Target, the DUF192 domain-containing protein of Taylorella equigenitalis: MTHKLIKKFSLFLLFVGLISPVYADPAQKTLIINDSKLSVEIADTPSSQQLGLMHRETLDPNHGMLFVFEEPQKLCFWMKNTLIPLSIAYIDQNFKIIDILDMQPLDETPICAKQDAQYALEVNQGWFKLNNIKIGDLIGISK

Starting minibinder, 75 residues: GLDLFSEEEKEEYEEIIESKGGHTELANLLERILRRKGFTEEQVEEFKEIMDKNMSKMTLEQLVELFEEFVEENQ

Modelled complex:
């Protein structure tokens, strides 16, 4: 019954070949802020949070990155190795935007939240202003 | 110096230098080092307040120096 052994071996190789690589794409979500939609990558692991949007040469106009931390803390981000002009919103545990700041490419000056934050949202610089998003606005997560 | 760091903590520091939120990650690492060295939660909270006041004004190396001074003053 050599035919059965060959099929069993081939099936095993197919299952091994379907294992997701260590570099699986970041989870993506849609945020709704007022009437504006934003497609975000989720940075909720140490490695994804450490990398952020570093080394990216472009970011689509309605695309961003949402950093998710386990608890409110003093958050400071910089633009080391970051080539795209960005704006950052710091967001509290109640999904309220508590600060919005612009950040310049390659600037290693830390930009810190004025209060403890649990989330940070990075977008192309000017996106919050274009969409009339201000401090105090709430972030909604959709599917 | 990183004389107060374990080998694993030195490796973590090298990753922090290159990370997006390096100042935040350093603050968290330094708090863990204080706890490992047996400092009280009151002392850790005192150090956390010192870091919160200085993180926007100092380099990572300057913050490590501030940490070394704190440890020396409170041992």
């Amino acid at each position: 019954m050599t035919h059965k052994l060959i099929k069993k071996f081939s099936l095993f190789l197919l299952f091994v070949g379907l294992i997701s690589p260590v570099y699986a794409d970041p989870a993506q979500k849609t945020l709704i802020i007022n009437d504006s939609k934003l497609s975000v990558e989720i940075a909720d692991t140490p490695s994804s949070q450490q990398l952020g949007l570093m080394h990216r040469e472009t970011l689509d106009p309605n695309h961003g990155m949402l950093f998710v931390f386990e608890e409110p803390q003093k958050l400071c981000f910089w633009m080391k190795n970051t080539l795209i002009p960005l704006s950052i919103a710091y967001i509290d545990q109640n999904f309220k935007i508590i600060d919005i700041l612009d950040m310049q490419p390659l600037d290693e000056t830390p930009i810190c939240a004025k209060q403890d934050a649990q989330y940070a949202l990075e977008v192309n610089q000017g996106w919050f202003k274009l969409n009339n998003i201000k401090i105090g606005d709430l972030i909604g997560i959709s599917k | 110096g990183l004389d107060l760091f374990s080998e694993e903590e030195k490796e973590e520091y090298e990753e922090i230098i290159e990370s997006k939120g390096g100042h935040t990650e350093l603050a968290n690492l330094l708090e863990r080092i204080l706890r490992r060295k047996g400092f009280t939660e009151e002392q850790v909270e005192e150090f956390k307040e010192i870091m919160d006041k200085n993180m926007s004004k100092m380099t990572l190396e300057q913050l490590v120096e501030l940490f070394e001074e704190f440890v020396e003053e409170n041992q």

The site centers on the target's stretch from Gln73 to Thr82, flanked by Gln50, Met54, Pro110, Cys112 and Glu122. The binder meets it with the loop after its first helix, the start of its second helix and a patch around Met55. All structures and binding effects here are computed estimates, still to be confirmed by experiment. Each candidate is compared with the template, the best design so far, and every substitution is in the binder.

The first candidate changes lysine 20 to histidine, histidine 23 to phenylalanine and serine 56 to aspartate, for a predicted loss in affinity. No reliable complex emerges. In the template, Lys20 lies against the target's Met54, Phe67 and Phe77 and forms a salt bridge with Glu122. Shorter, mostly neutral histidine may fill that role poorly, though any of the substitutions could be responsible.

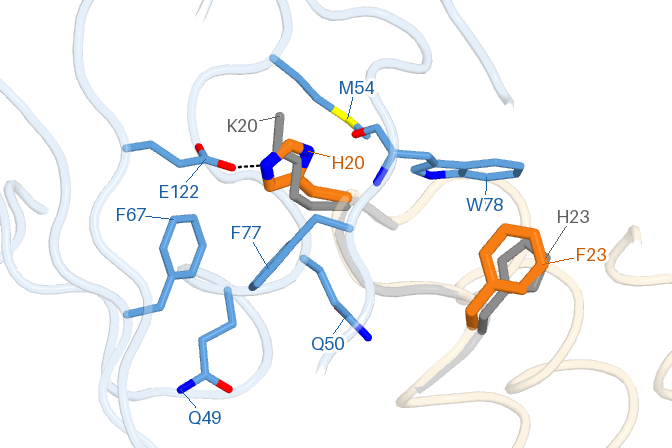
Lysine 20 to histidine and histidine 23 to phenylalanine near the target's Trp78 and Glu122, with old side chains gray, new ones orange and target residues blue. Here and below, any dashes link polar atoms that lie close in one sampled model; some don't hold up in repeat predictions, and the text doesn't count them.

For glutamate 18 to lysine, glycine 21 to serine and leucine 60 to isoleucine, the affinity prediction points down. Ser21 and Ile60 gain packing on the target's Phe77 and Trp78, respectively. However, reversing the charge at 18 removes a salt bridge to the target's Lys80, and the binder's Lys20 loses some contacts.

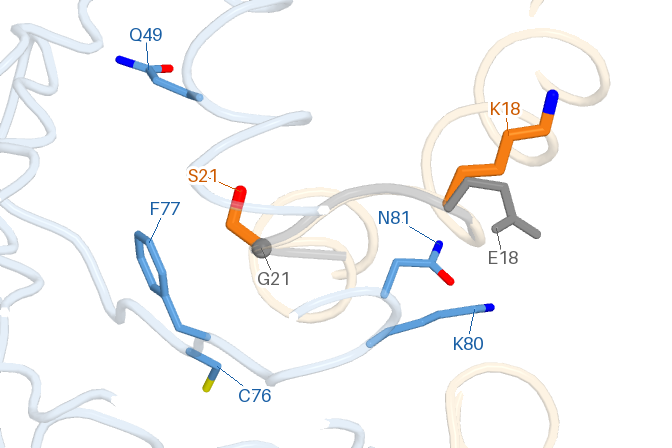
Glutamate 18 to lysine and glycine 21 to serine, with the target's Phe77 and Lys80.

Benchmarked against the template, asparagine 28 to glutamate ranks far lower for predicted binding. Asn28, in the second helix, hydrogen-bonds to the target's Gln73. A longer, charged side chain may not reproduce that geometry, and the model finds no dependable pose.

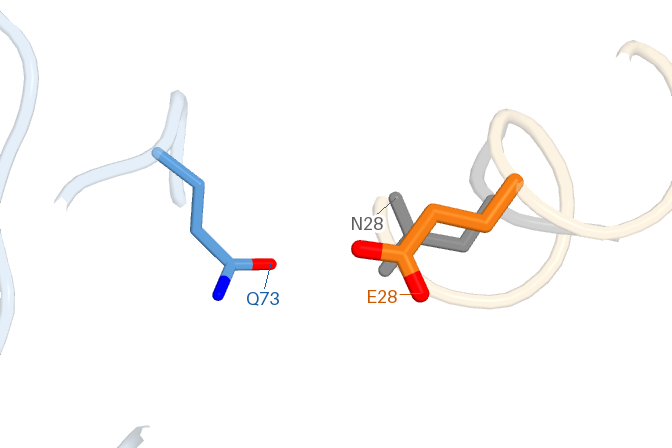
Asparagine 28 to glutamate beside the target's Gln73.

With glutamate 18 to glutamine, modelled association seems to deteriorate sharply. The docking becomes uncertain. Neutral glutamine cannot keep the salt bridge to the target's Lys80, but charge alone may not explain this, since the candidate carrying lysine here suffers less.

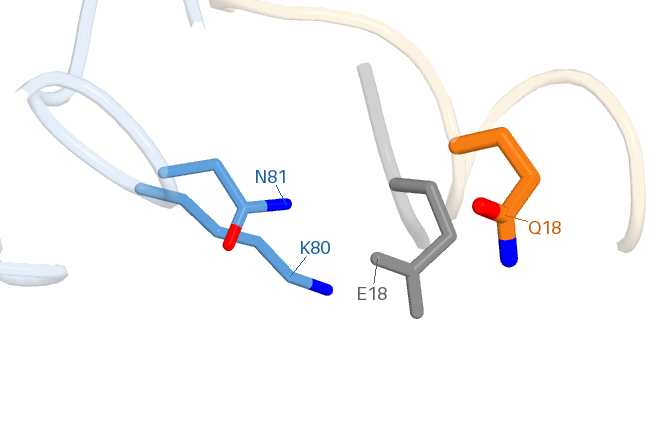
Glutamate 18 to glutamine near the target's Lys80 and Asn81.

Changing asparagine 28 to tyrosine greatly decreases predicted affinity. Again no convincing complex forms. Two quite different replacements now suggest that a short amide suits the space beside the target's Gln73.

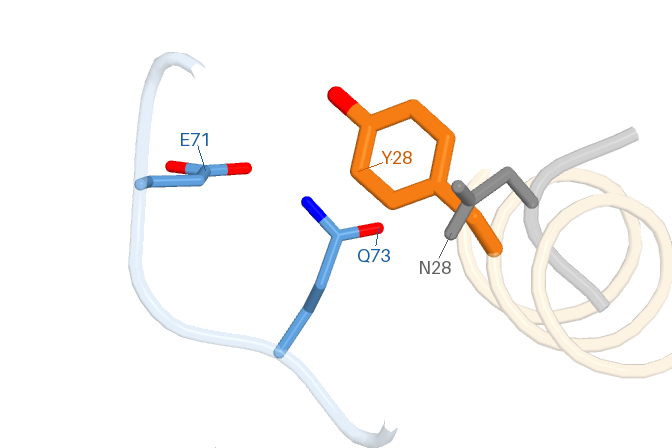
Asparagine 28 to tyrosine near the target's Glu71 and Gln73.

Serine 19 to leucine, glutamate 25 to leucine and methionine 55 to tyrosine together bring a large computed loss in affinity. The template's Ser19 and Glu25 both touch the target's Gln50, while Met55 rests on Lys74 and Cys76. With the new pose unresolved, the effects cannot be separated.

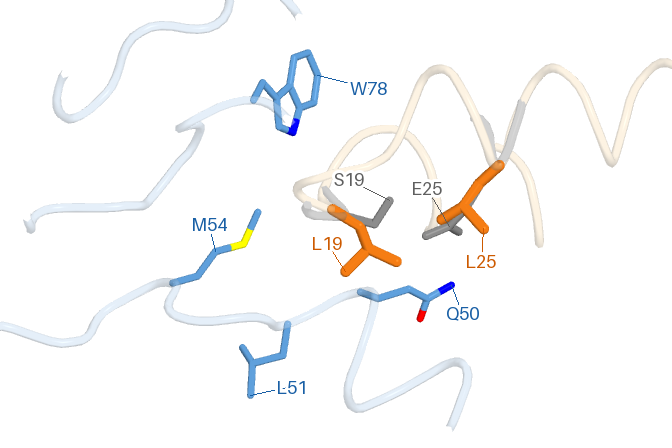
Serine 19 to leucine and glutamate 25 to leucine, overlaid on the template's pose near the target's Gln50 and Trp78.

For lysine 20 to aspartate, histidine 23 to lysine and threonine 24 to glutamate, the prediction falls steeply. The binder has no trustworthy placement. Aspartate would bring a negative charge toward the target's Glu122, and glutamate displaces a threonine that hydrogen-bonds to the backbone of the target's Lys74 and Cys76. Either could hurt.

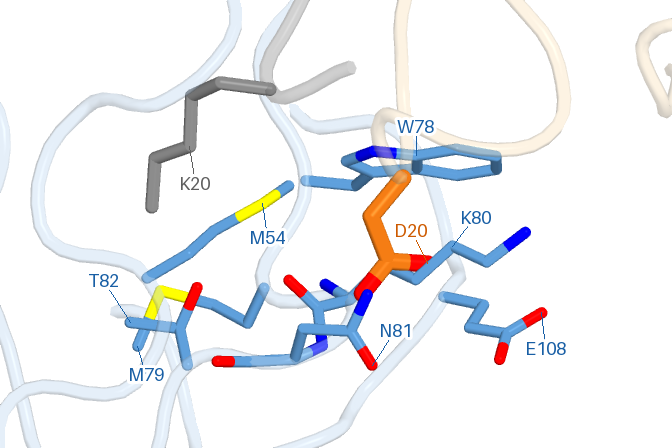
Lysine 20 to aspartate, overlaid on the template's pose near the target's Trp78 and Thr82.

Compared with the template, serine 56 to asparagine ranks lower for predicted binding. This loop serine sits against the target's Cys112, whereas asparagine only grazes Cys112 and Pro110. The smaller side chain apparently fits more closely.

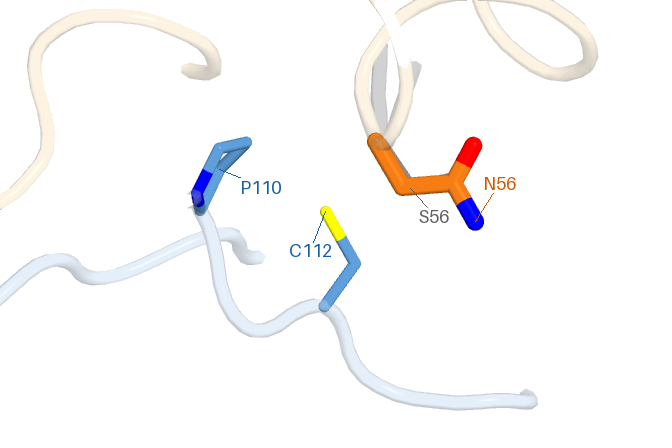
Serine 56 to asparagine near the target's Pro110 and Cys112.

With methionine 55 to glutamine, computed association weakens greatly. No credible pose remains. Glutamine is similar in length but polar, suggesting that the packing on the target's Lys74 and Cys76 needs methionine's hydrophobic character.

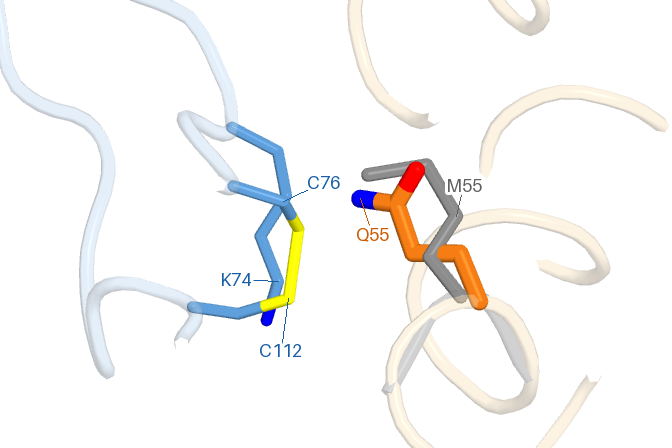
Methionine 55 to glutamine, overlaid on the template's pose by the target's Lys74, Cys76 and Cys112.

Changing glutamate 15 to lysine, lysine 20 to arginine and histidine 23 to proline increases predicted affinity. Lys15 gains a backbone hydrogen bond to the target's Gln50, and Arg20 keeps the Glu122 salt bridge. Pro23 adds the target's Cys76 to the packing on Trp78 and Pro110, and its rigid ring may steady the start of the helix. Although Glu25 lets go of Gln50, the three substitutions enter the template, sharing the credit.

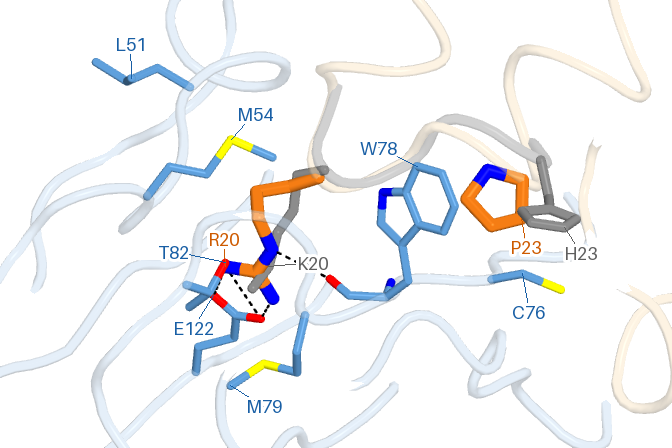
Lysine 20 to arginine and histidine 23 to proline, with the target's Cys76, Trp78 and Glu122.

Glycine 21 to proline with glutamate 25 to methionine gives a predicted gain in affinity. Glycine hardly reaches the target, whereas Pro21 packs against its Phe69 and Phe77 and may stiffen the binder's loop. Met25 has no steady contact here, but the pair is not tested separately. Both are carried forward.

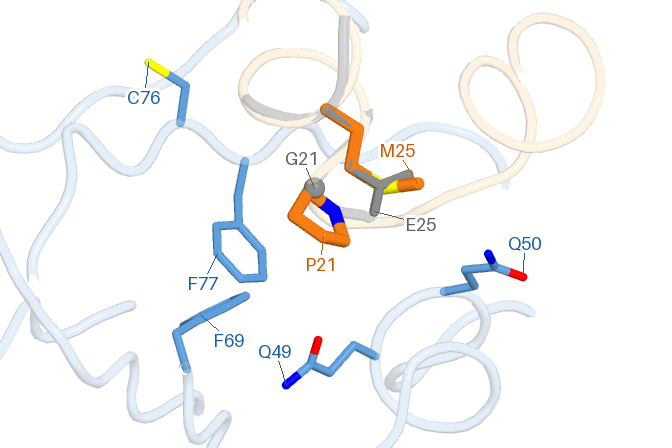
Glycine 21 to proline and glutamate 25 to methionine, with the target's Gln50, Phe69 and Phe77.

For isoleucine 17 to lysine, the affinity prediction points up. This first-helix position keeps its backbone hydrogen bond to the target's Lys80, so the benefit may be indirect. The binder's Met25 settles on the target's Gln49 and Gln50, and its Asp52 on Lys74, while Glu18 gives up its salt bridge. Lys17 joins the template.

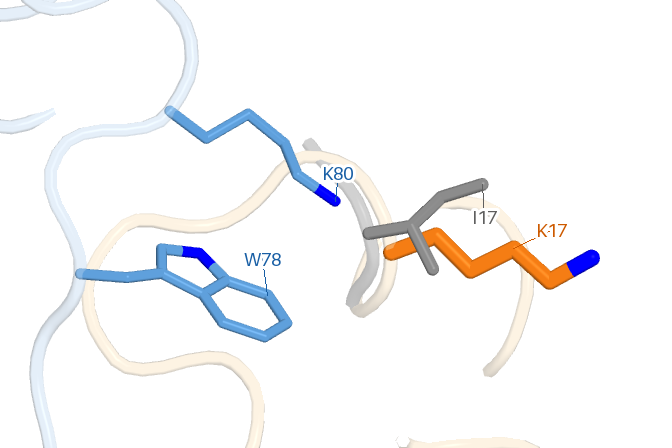
Isoleucine 17 to lysine near the target's Trp78 and Lys80.

Against this template, arginine 20 to glutamine with proline 21 to valine ranks lower for predicted binding. Gln20 offers the target's Glu122 a hydrogen bond in place of a salt bridge and loses Phe77 and Thr82. Val21 still packs on Phe77, so the missing charge or a looser loop may be the cost.

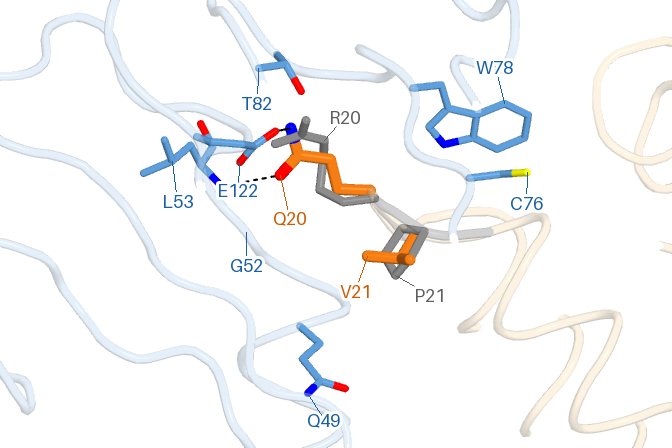
Arginine 20 to glutamine and proline 21 to valine, with the target's Trp78, Thr82 and Glu122.

With arginine 20 to valine, asparagine 28 to glutamine and methionine 55 to phenylalanine, modelled association deteriorates markedly. The pose is unreliable. Valine has neither the reach nor the charge to pair with the target's Glu122, and the other two positions have already proved sensitive.

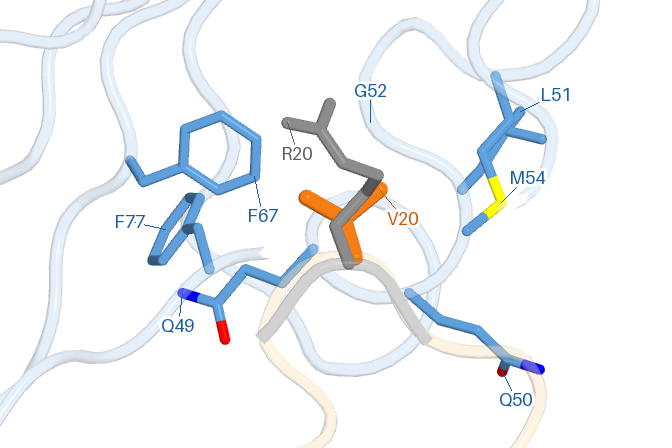
Arginine 20 to valine near the target's Met54, Phe67 and Phe77.

Changing serine 19 to glutamine, proline 23 to phenylalanine and lysine 48 to arginine greatly decreases predicted affinity. Gln19 preserves serine's contacts, and Arg48 only brushes the target. Phe23 loses the target's Cys76, and the binder's Met25 and Ser56 slip from Gln50 and Cys112, perhaps because added bulk shifts the fit.

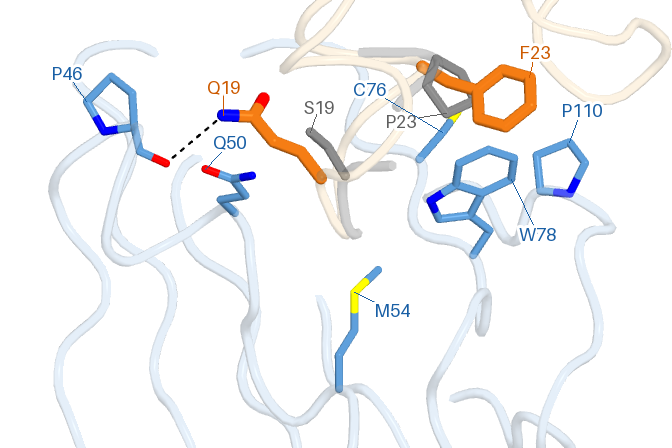
Proline 23 to phenylalanine and serine 19 to glutamine, with the target's Gln50, Cys76 and Trp78.

Isoleucine 16 to glutamine, proline 23 to phenylalanine and serine 56 to lysine yield a large computed loss in affinity. Position 16 stays marginal to the interface. Phe23 again misses the target's Cys76, Lys56 leaves Cys112, and Arg20 loses its hydrogen bond to Thr82.

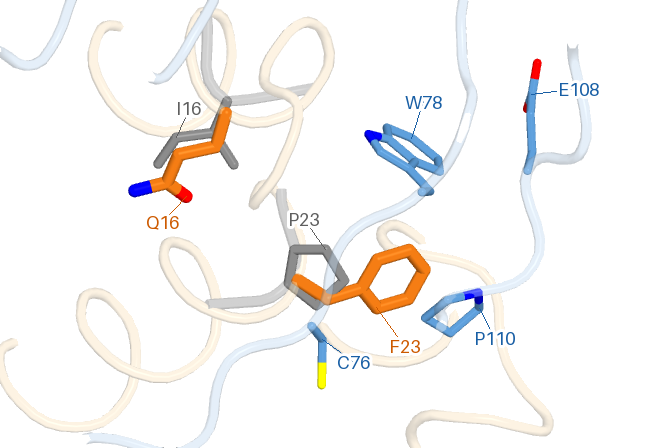
Proline 23 to phenylalanine and isoleucine 16 to glutamine, with the target's Cys76, Trp78 and Pro110.

For lysine 15 to alanine with serine 19 to histidine, the prediction drops sharply. Position 15 skims the target's Gln50 either way. His19 adds packing on the target's Met54, but neighboring Arg20 loses Phe77 and a backbone hydrogen bond with Trp78, suggesting a displaced loop.

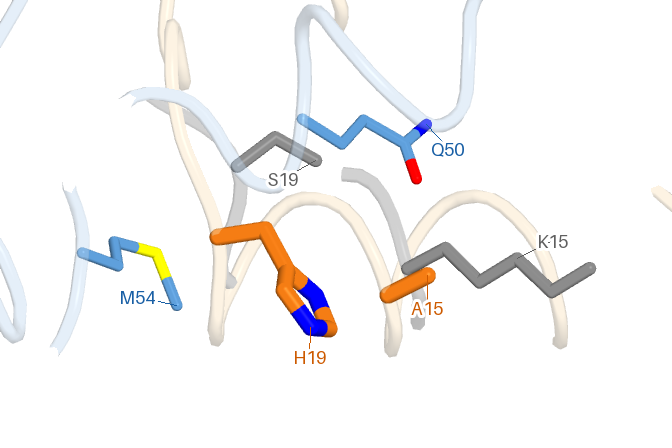
Serine 19 to histidine and lysine 15 to alanine, with the target's Gln50 and Met54.

Benchmarked against the template, serine 19 to lysine ranks far lower for predicted binding. Its contacts with the target's Gln50 and Trp78 persist, and the binder's Ser56 leaving Cys112 hardly explains so large a drop. Every candidate with a larger residue at 19 fares much worse, which hints at limited room.

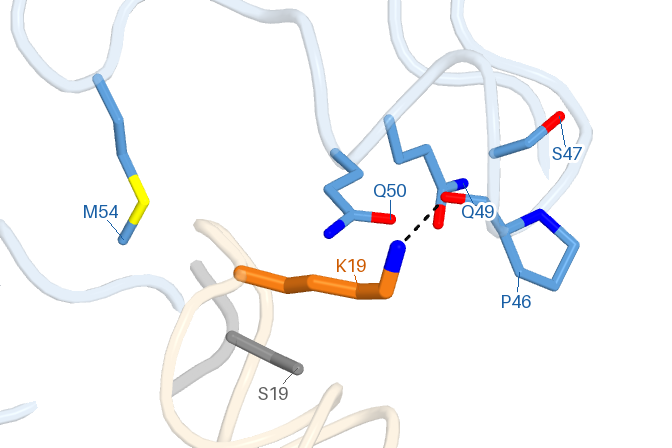
Serine 19 to lysine near the target's Gln49, Gln50 and Met54.

The best design carries Lys15, Lys17, Arg20, Pro21, Pro23 and Met25, and ranks far above the start for predicted binding, with a confidently modelled interface: GLDLFSEEEKEEYEKIKESRPGPTMLANLLERILRRKGFTEEQVEEFKEIMDKNMSKMTLEQLVELFEEFVEENQ

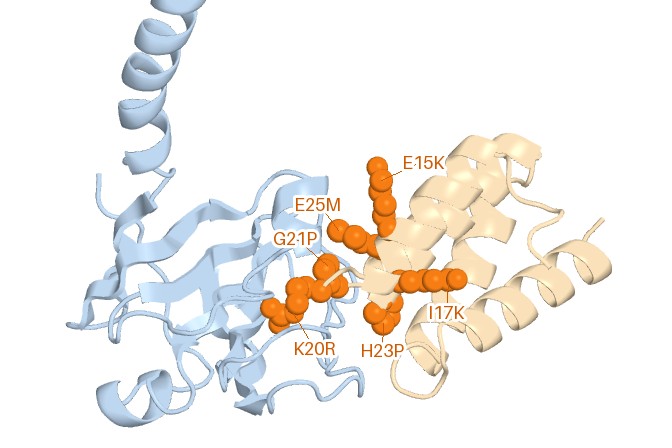
The final complex, with the target pale blue, the binder pale orange and the changed side chains as orange spheres.

For this target, the predictions favor a long, positive side chain at binder position 20, lying along the target's Met54 and Phe77 and pairing with Glu122. Around it, they favor a small serine at 19 and compact prolines at 21 and 23, against the target's Phe77, Cys76, Trp78 and Pro110, although neither proline is tested alone. Lysine is preferred to isoleucine at 17.

The binder's Thr24 bonds to the target's backbone, Met25 covers Gln49 and Gln50, and the short amide of Asn28 meets Gln73. Hydrophobic Met55 and small Ser56 complete the interface at the target's Lys74, Cys76 and Cys112. Glutamate remains the favored residue at 18, even though it ends up hydrogen-bonded to the target's Asn81 rather than paired with Lys80. The predictions argue against larger residues at 19, 28 and 56, phenylalanine at 23, a polar residue at 55 and any loss of positive charge at 20.